# Nanobody design against a polymerase beta nucleotidyltransferase domain

The target is a polymerase beta nucleotidyltransferase domain-containing protein from uncultured Candidatus Thioglobus sp.

Target sequence: MRISPEMRQYFKSACQNVEDKAFLFGSRANDSKRGGDIDVFILSNKHYDSDTVRTIRAKFMQKFGWQKLDLINWTFDEKNTFKDLVMDEAIEL

Starting nanobody, numbered sequentially along the chain: EVQLVESGGGLVQAGESLRLSCAASGSTSGIPVWGWYRQPPGKQREGVAAIFSGGSTNYAESVKGRFAISKANAKNTVYLQMNSLRPEDTAVYYCKVGQRGKDYWGQGTQVTVSS

Predicted complex (target, then binder):
């Protein structure tokens, strides 16, 4: 896993509910790859509203400066081909 | 569709333990996650602990090492074991179930910890 402890803690604290889980995926989840975007998804029982996701992204940029961040919220139960594809490589933060 | 009833709250002295129960009824099949929340006097409700259908758990930092969440699947019941209680743990404790994109809440049980 290739993100700073401060970034890891940020995404964990950005979860809105105690049952929500944050994951890193993409190139930064693989220690053998270099660089790349920060790719994070949060699993929750209900979808976050768009204002919540926007705020998490905005506060991330305030704290860490501009970086290419792909932040996605999915529910535990939803079916999604992309979600299924990334789950095999994802690392829980 | 899911009804939740909490029990086990009460008045205890600091350092003592309590065990809360949350019994679910109604459409309880396939519940992926159970949670405990609390609302301290005059404060916003905050998450305490969660347990997933696969058995993994998650805790708020303020309760790690003192509280333990567990479930009895055959009884559709979730427990919160609260050890080493402190006055700041005083709150109304709520059970929550997440199912199919909906949250179901119990009525709450009062826990009061005196010094």
């Amino acid at each position: 896993m290739r993100i700073s402890p401060e970034m890891r803690q940020y995404f964990k604290s950005a979860c809105q509910n105690v049952e929500d889980k944050a994951f890193l995926f993409g190139s930064r989840a693989n220690d053998s790859k270099r660089g790349g975007d920060i790719d994070v998804f949060i699993l929750s029982n209900k979808h976050y509203d768009s204002d919540t996701v926007r705020t998490i992204r905005a506060k991330f940029m305030q704290k860490f400066g501009w970086q290419k961040l792909d932040l996605i919220n999915w529910t535990f139960d939803e079916k999604n081909t992309f979600k299924d594809l990334v789950m095999d490589e994802a690392i829980e933060l | 569709e899911v009804q939740l009833v909490e029990s086990g709250g009460g008045l205890v002295q600091a350092g003592e333990s309590l065990r809360l129960s949350c019994a679910a009824s109604g459409s309880t099949s396939g519940i992926p996650v159970w949670g405990w929340y609390r609302q301290p006097p005059g404060k916003q409700r905050e998450g305490v602990a969660a347990i997933f259908s696969g058995g993994s758990t998650n805790y708020a930092e303020s309760v790690k090492g003192r509280f333990a969440i567990s479930k009895a699947n055959a009884k559709n019941t979730v427990y919160l074991q609260m050890n080493s209680l402190r006055p700041e743990d005083t709150a109304v404790y709520y059970c929550k179930v997440g199912q199919r994109g909906k949250d179901y809440w119990g009525q709450g049980t009062q826990v009061t910890v005196s010094s």

All structures and effects on binding described here are computed predictions, not laboratory measurements.

## CDR3 and the neighboring loops

If D103Y is applied to the binder in round 1, binding is predicted to go down. In CDR3, D103 hydrogen bonds to target N45 and rests against target K46, although it also lies near the like charge of target E19. Tyrosine removes that repulsion, yet the variant cannot be placed reliably on the target. A short polar side chain probably suits this site better than a bulky ring.

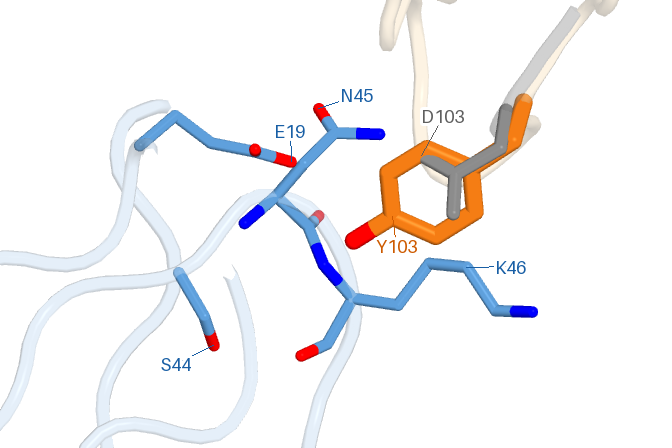
D103Y overlaid on the parent pose near target E19, N45 and K46, with the old side chain gray, the new one orange and target residues blue. Only one of the repeated predictions is pictured each time, with dashes for its possible hydrogen bonds; the text counts only contacts that most of the models share.

With F52Q+N58D+K102A in round 2, the modelled binder holds the target less firmly. In the parent sequence, F52 of CDR2 lies against target E19, K21 and F76, while N58 hydrogen bonds to the backbone of target V18. K102 in CDR3 bonds through its own backbone to target N45. The variant has no dependable binding geometry, and the loss cannot be assigned to any one substitution.

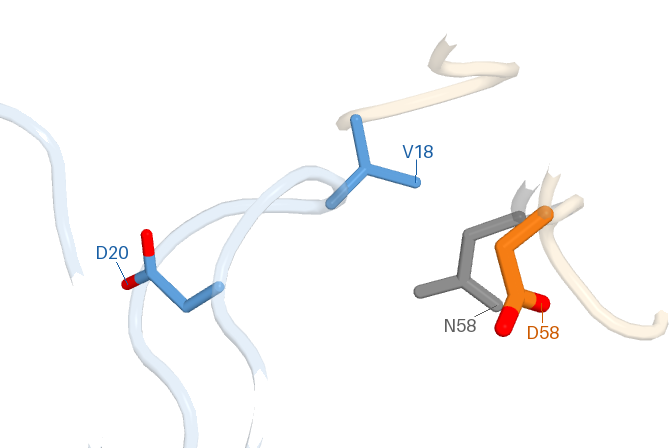
N58D overlaid on the parent pose near target V18 and D20.

Predicted binding with Q99L holds about level in round 3. Both glutamine and leucine at this CDR3 position make a backbone hydrogen bond to target N45, which probably explains why the side chain matters little. With no clear gain, the parent sequence keeps Q99.

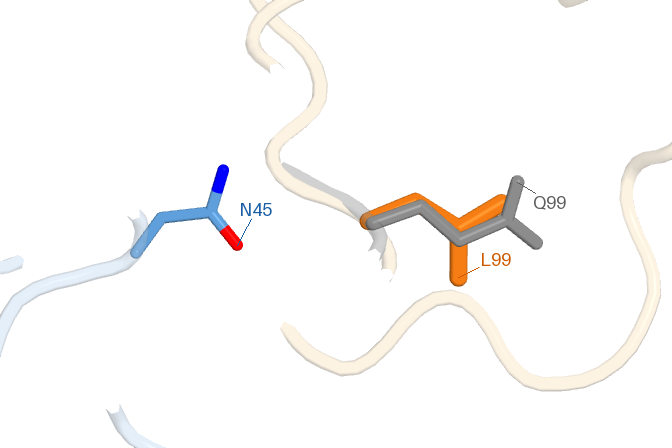
Q99L beside target N45.

When K96R+G101S+K102R is introduced into the parent sequence in round 4, computed binding declines. These CDR3 substitutions alter the K96 salt bridge partner of target E19, a glycine that grazes target N45 and K46, and the lysine whose backbone bonds to N45. Charge is conserved, but the model finds no convincing complex. Added bulk is a possible cause, though no substitution is isolated.

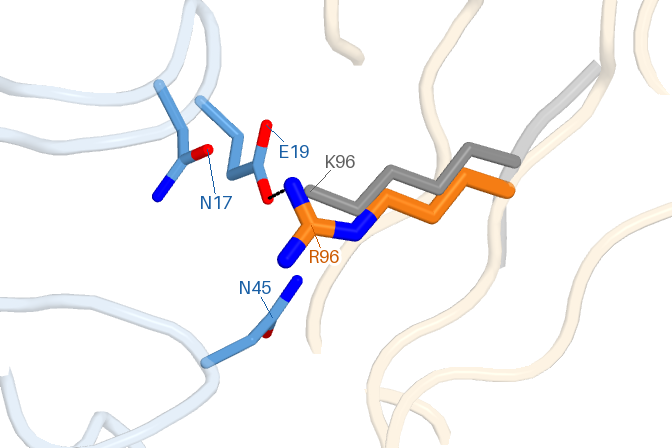
K96R with target N17, E19 and N45.

In round 5, K102Y is predicted to disfavor binding to the target. The parent's hydrogen bond to target N45 uses the backbone, which tyrosine could also supply, yet the variant's placement is uncertain. The known contacts do not explain this result.

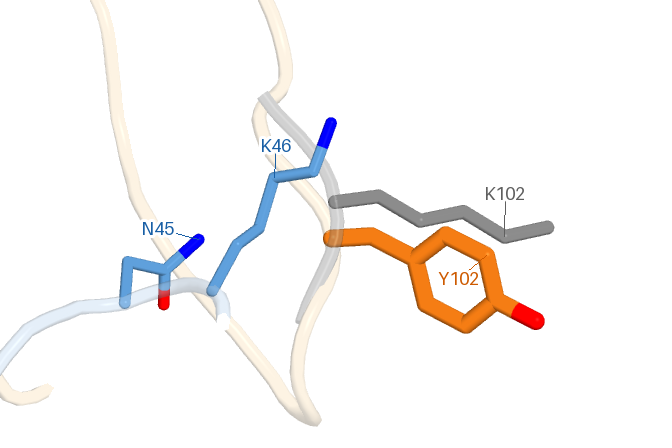
K102Y near target N45 and K46.

Adding P32R+G98S+G101N in round 6 should make binding weaker. Binder P32, in CDR1, only brushes target D77, and the two CDR3 glycines sit lightly against target N45. No reliable complex emerges. Glycine permits backbone shapes that other residues resist, so CDR3 may be distorted, but this round cannot separate the substitutions.

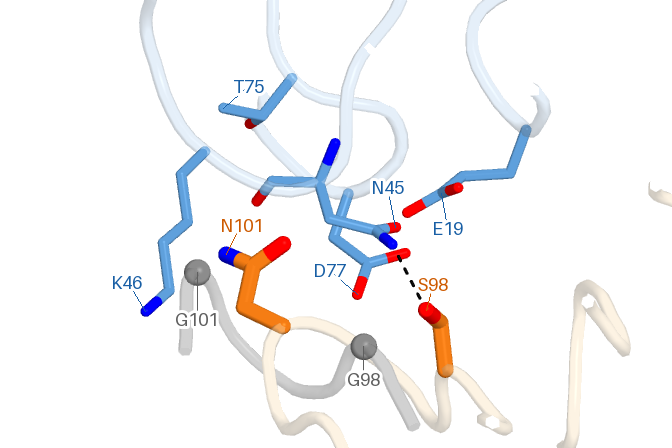
G98S and G101N among target E19, N45, K46, T75 and D77.

## The CDR2 and CDR3 surfaces facing target E19 and N45

If A50K is applied in round 7, modelled binding goes down. A50 in CDR2 fits against target V18 and E19. Lysine might seem a natural partner for the glutamate, but the variant has no well-defined position on the target. A long, charged side chain probably lacks room where a methyl group already makes contact.

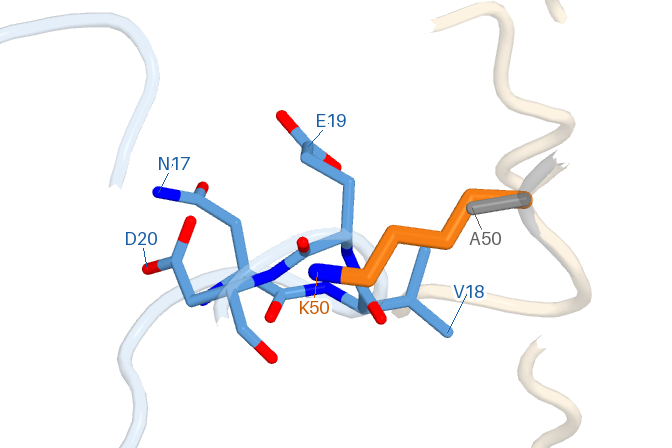
A50K overlaid on the parent pose near target N17, V18, E19 and D20.

With G98F in round 8, the binder is expected to grip the target less firmly. G98 makes only glancing contact with target N45, and the phenylalanine variant cannot be docked with confidence. The ring may crowd the interface, or CDR3 may need the flexibility of glycine here.

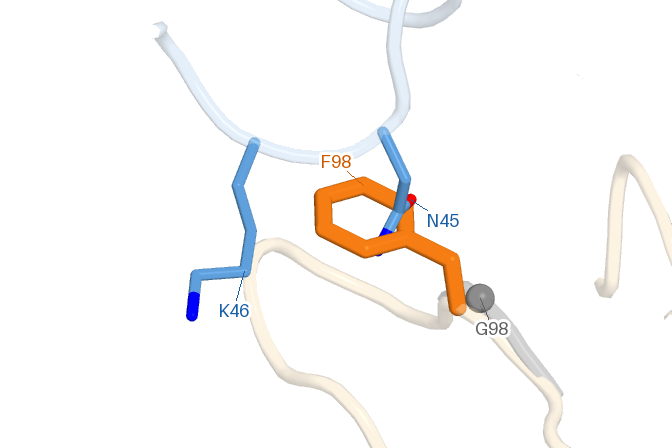
G98F overlaid on the parent pose near target N45 and K46.

Computed binding with S56E+G98L+D103S worsens in round 9. The substitutions replace the CDR2 serine that hydrogen bonds to target K21, along with G98 and the aspartate that engages target N45 and K46. The resulting arrangement is too uncertain to read. Positions 98 and 103 have each suffered from a single substitution, so S56E need not be responsible.

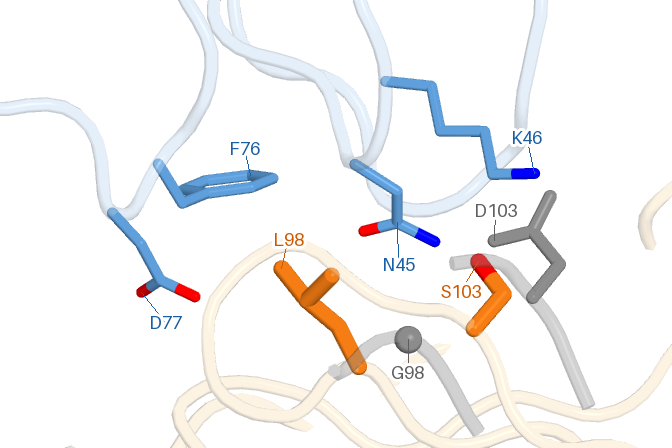
G98L and D103S with target N45, K46, F76 and D77.

When F52I is introduced in round 10, predicted binding declines. The binder's phenylalanine spans target E19, K21 and F76, whereas isoleucine yields no trustworthy complex. Hydrophobicity alone appears insufficient, and the branched side chain may cover this surface less well than a flat ring.

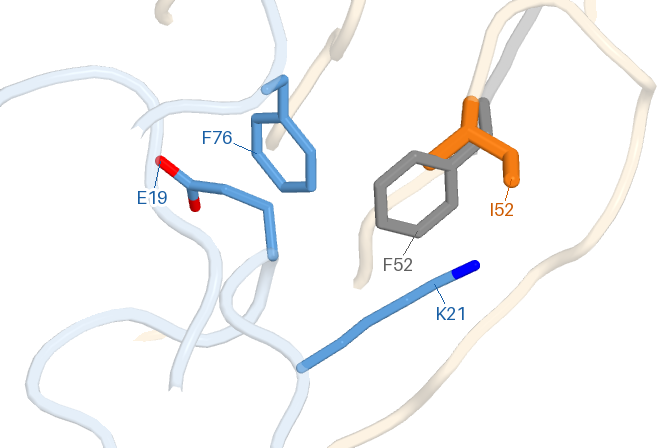
F52I overlaid on the parent pose near target E19, K21 and F76.

In round 11, F52V+R100S+D103F disfavors binding in the model. It removes the ring at binder position 52, changes the CDR3 residue whose backbone bonds to target D77, and takes away the D103 side chain that bonds to target N45. The binding mode is again unresolved. The result echoes F52I and D103Y without showing which substitution matters most.

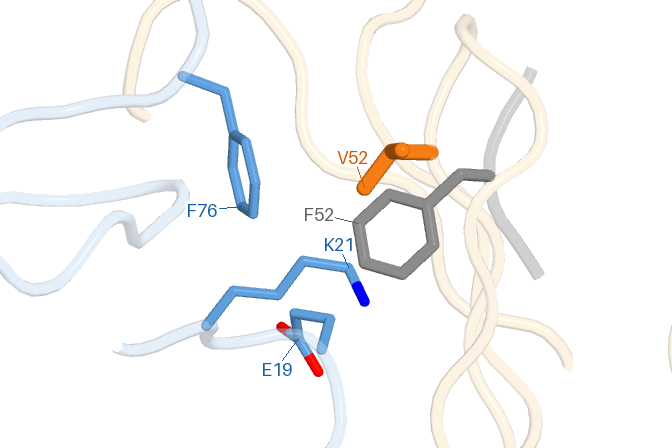
F52V with target E19, K21 and F76.

## The loops around target K21, F76 and H47

Adding P32R alone in round 12 should make binding tighter. Where proline scarcely reaches target D77, arginine forms a salt bridge with it and lies against both D77 and F76. A long, positive side chain plausibly suits this pairing of an acid and an aromatic ring.

Elsewhere, binder Y37 gains a hydrogen bond to the backbone of target V18, and binder K96 gains one to target N17. The bonds from binder S56, Q99 and R100 to target K21, N45 and D77, respectively, are lost. P32R enters the parent sequence, and its benefit suggests that the loss in round 6 involves the accompanying glycine substitutions.

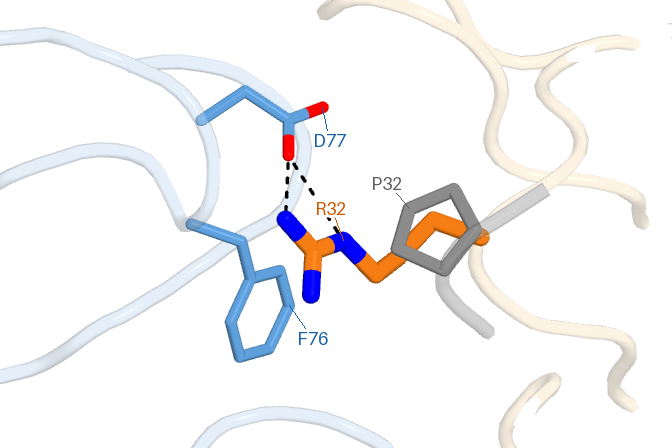
P32R beside target F76 and D77.

If F52D is applied in round 13, predicted binding goes up by a large margin. Aspartate gives up the ring's contacts with target E19 and F76, but stays against target K21 and forms a salt bridge with it. Binder V33 now touches F76, R32 hydrogen bonds to the F76 backbone, and K96 settles against E19.

Charge pairing with K21 is the likely advantage, since the neutral glutamine, isoleucine and valine cannot offer it, although those are tested without R32. F52D is carried forward.

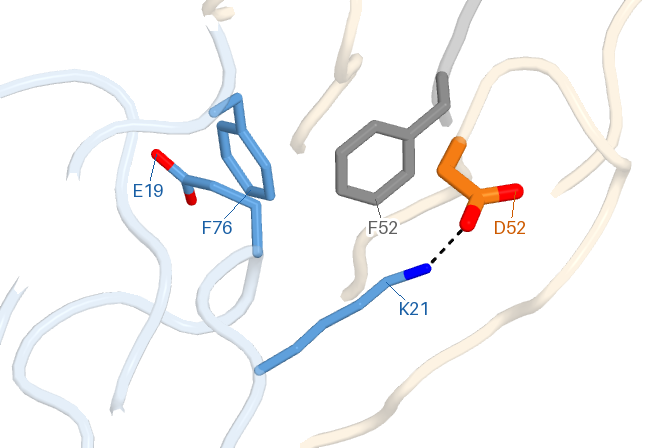
F52D with target E19, K21 and F76.

With V33Y+N58S+G101R in round 14, the modelled binder holds the target far less firmly. In the current parent sequence, V33 of CDR1 nestles against target E19 and F76, N58 bonds to the backbone of target V18, and the G101 backbone bonds to target N45. The variant has no credible docked structure. Tyrosine may overfill its site, serine may fall short of V18, or arginine may be repelled by target K46, and the round does not distinguish among these.

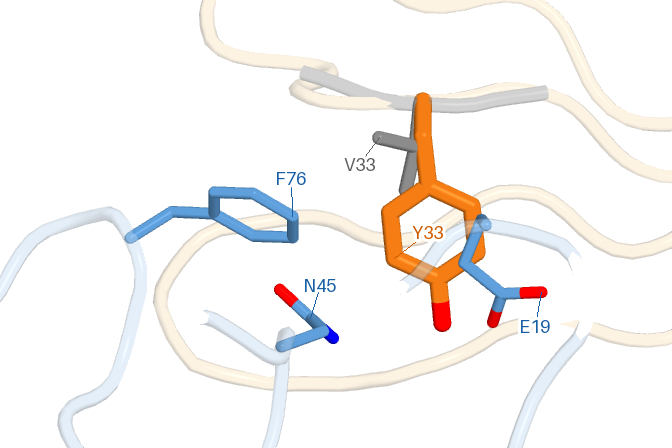
V33Y overlaid on the parent pose near target E19, N45 and F76.

Predicted binding with D52Y worsens sharply in round 15. Tyrosine contacts target E19 and K21 and hydrogen bonds to the E19 backbone, but the salt bridge to K21 disappears, as does the contact between binder V33 and target F76. Broader contact apparently cannot replace the charge pair, and the parent sequence keeps D52.

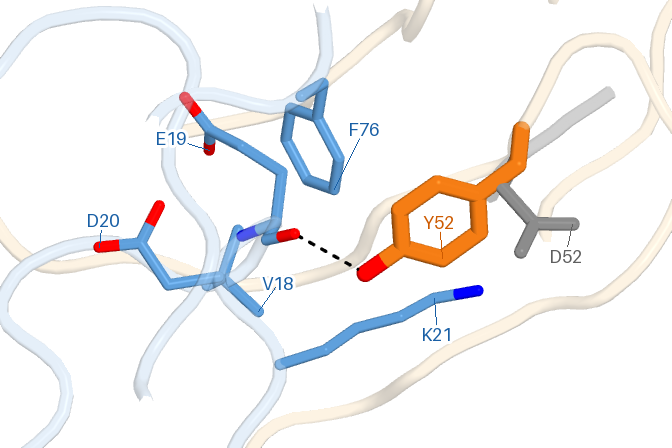
D52Y among target V18, E19, D20, K21 and F76.

When G30S+R100N+G101D is introduced in round 16, computed binding improves. Binder S30 in CDR1 just reaches target D77, where glycine has no steady contact. N100 makes the same backbone bond to D77 that R100 has by now regained. D101 trades the glycine's backbone bond to target N45 for close contact with target H47, hydrogen bonding to both its side chain and its backbone.

Binder D103 also gains a salt bridge with target K46. Lost are the salt bridge from R32 to target D77, the close packing of K96 against target E19, and the backbone bond from K102 to target N45. A more acidic CDR3 plausibly complements K46 and H47, but no substitution can take sole credit, and all three are kept.

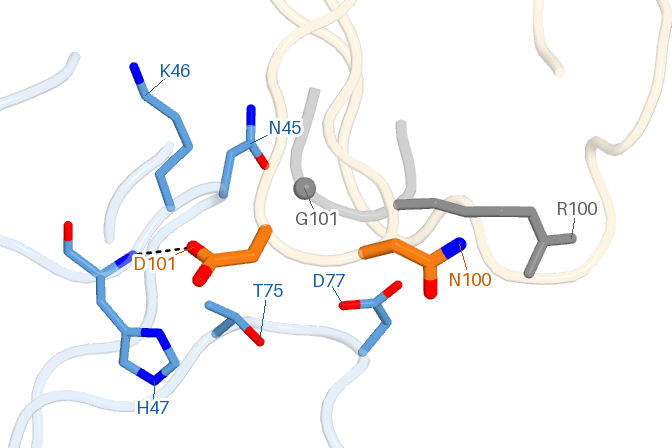
R100N and G101D with target N45, K46, H47, T75 and D77.

## What the target wants from a binder

The best design carries G30S+P32R+F52D+R100N+G101D. It is predicted to bind far better than the starting nanobody, and its interface is modelled with confidence.

Final sequence: EVQLVESGGGLVQAGESLRLSCAASGSTSSIRVWGWYRQPPGKQREGVAAIDSGGSTNYAESVKGRFAISKANAKNTVYLQMNSLRPEDTAVYYCKVGQNDKDYWGQGTQVTVSS

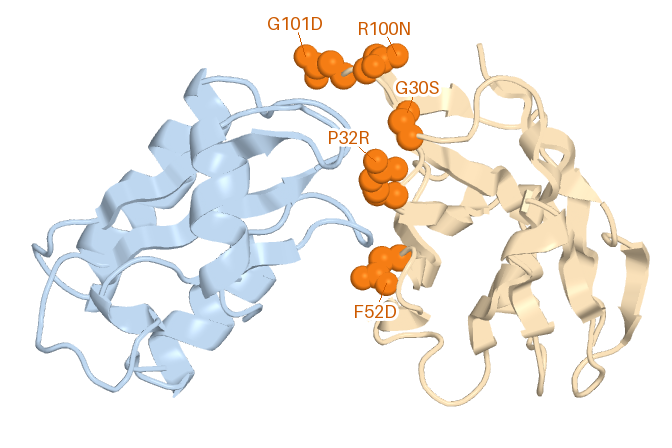
The final complex, with the target pale blue, the binder pale orange and the side chains that differ from the start as orange spheres.

The predictions favor a compact acidic residue at binder position 52, paired with target K21, and arginine at position 32. In the final design that arginine rests against target F76, without its earlier salt bridge and near the like charge of target K79. In CDR3, the favored design sets D101 against target H47 and D103 against target N45 and K46, while position 100 reaches target D77 through its backbone.

Around target V18 and E19, the predictions support keeping the original binder residues. V33 and A50 provide small nonpolar surfaces, framework Y37 and CDR2 N58 provide hydrogen bonds, and K96 forms a salt bridge with E19. The evidence is less direct for V33, N58 and K96, which change only in combinations, and Y37 is never varied.

The predictions disfavor lysine at binder position 50, aromatic rings at 98, 102 and 103, and an uncharged replacement for D52. Overall, they favor well-placed charge pairs around a snug patch at target V18 and E19 over added hydrophobic bulk.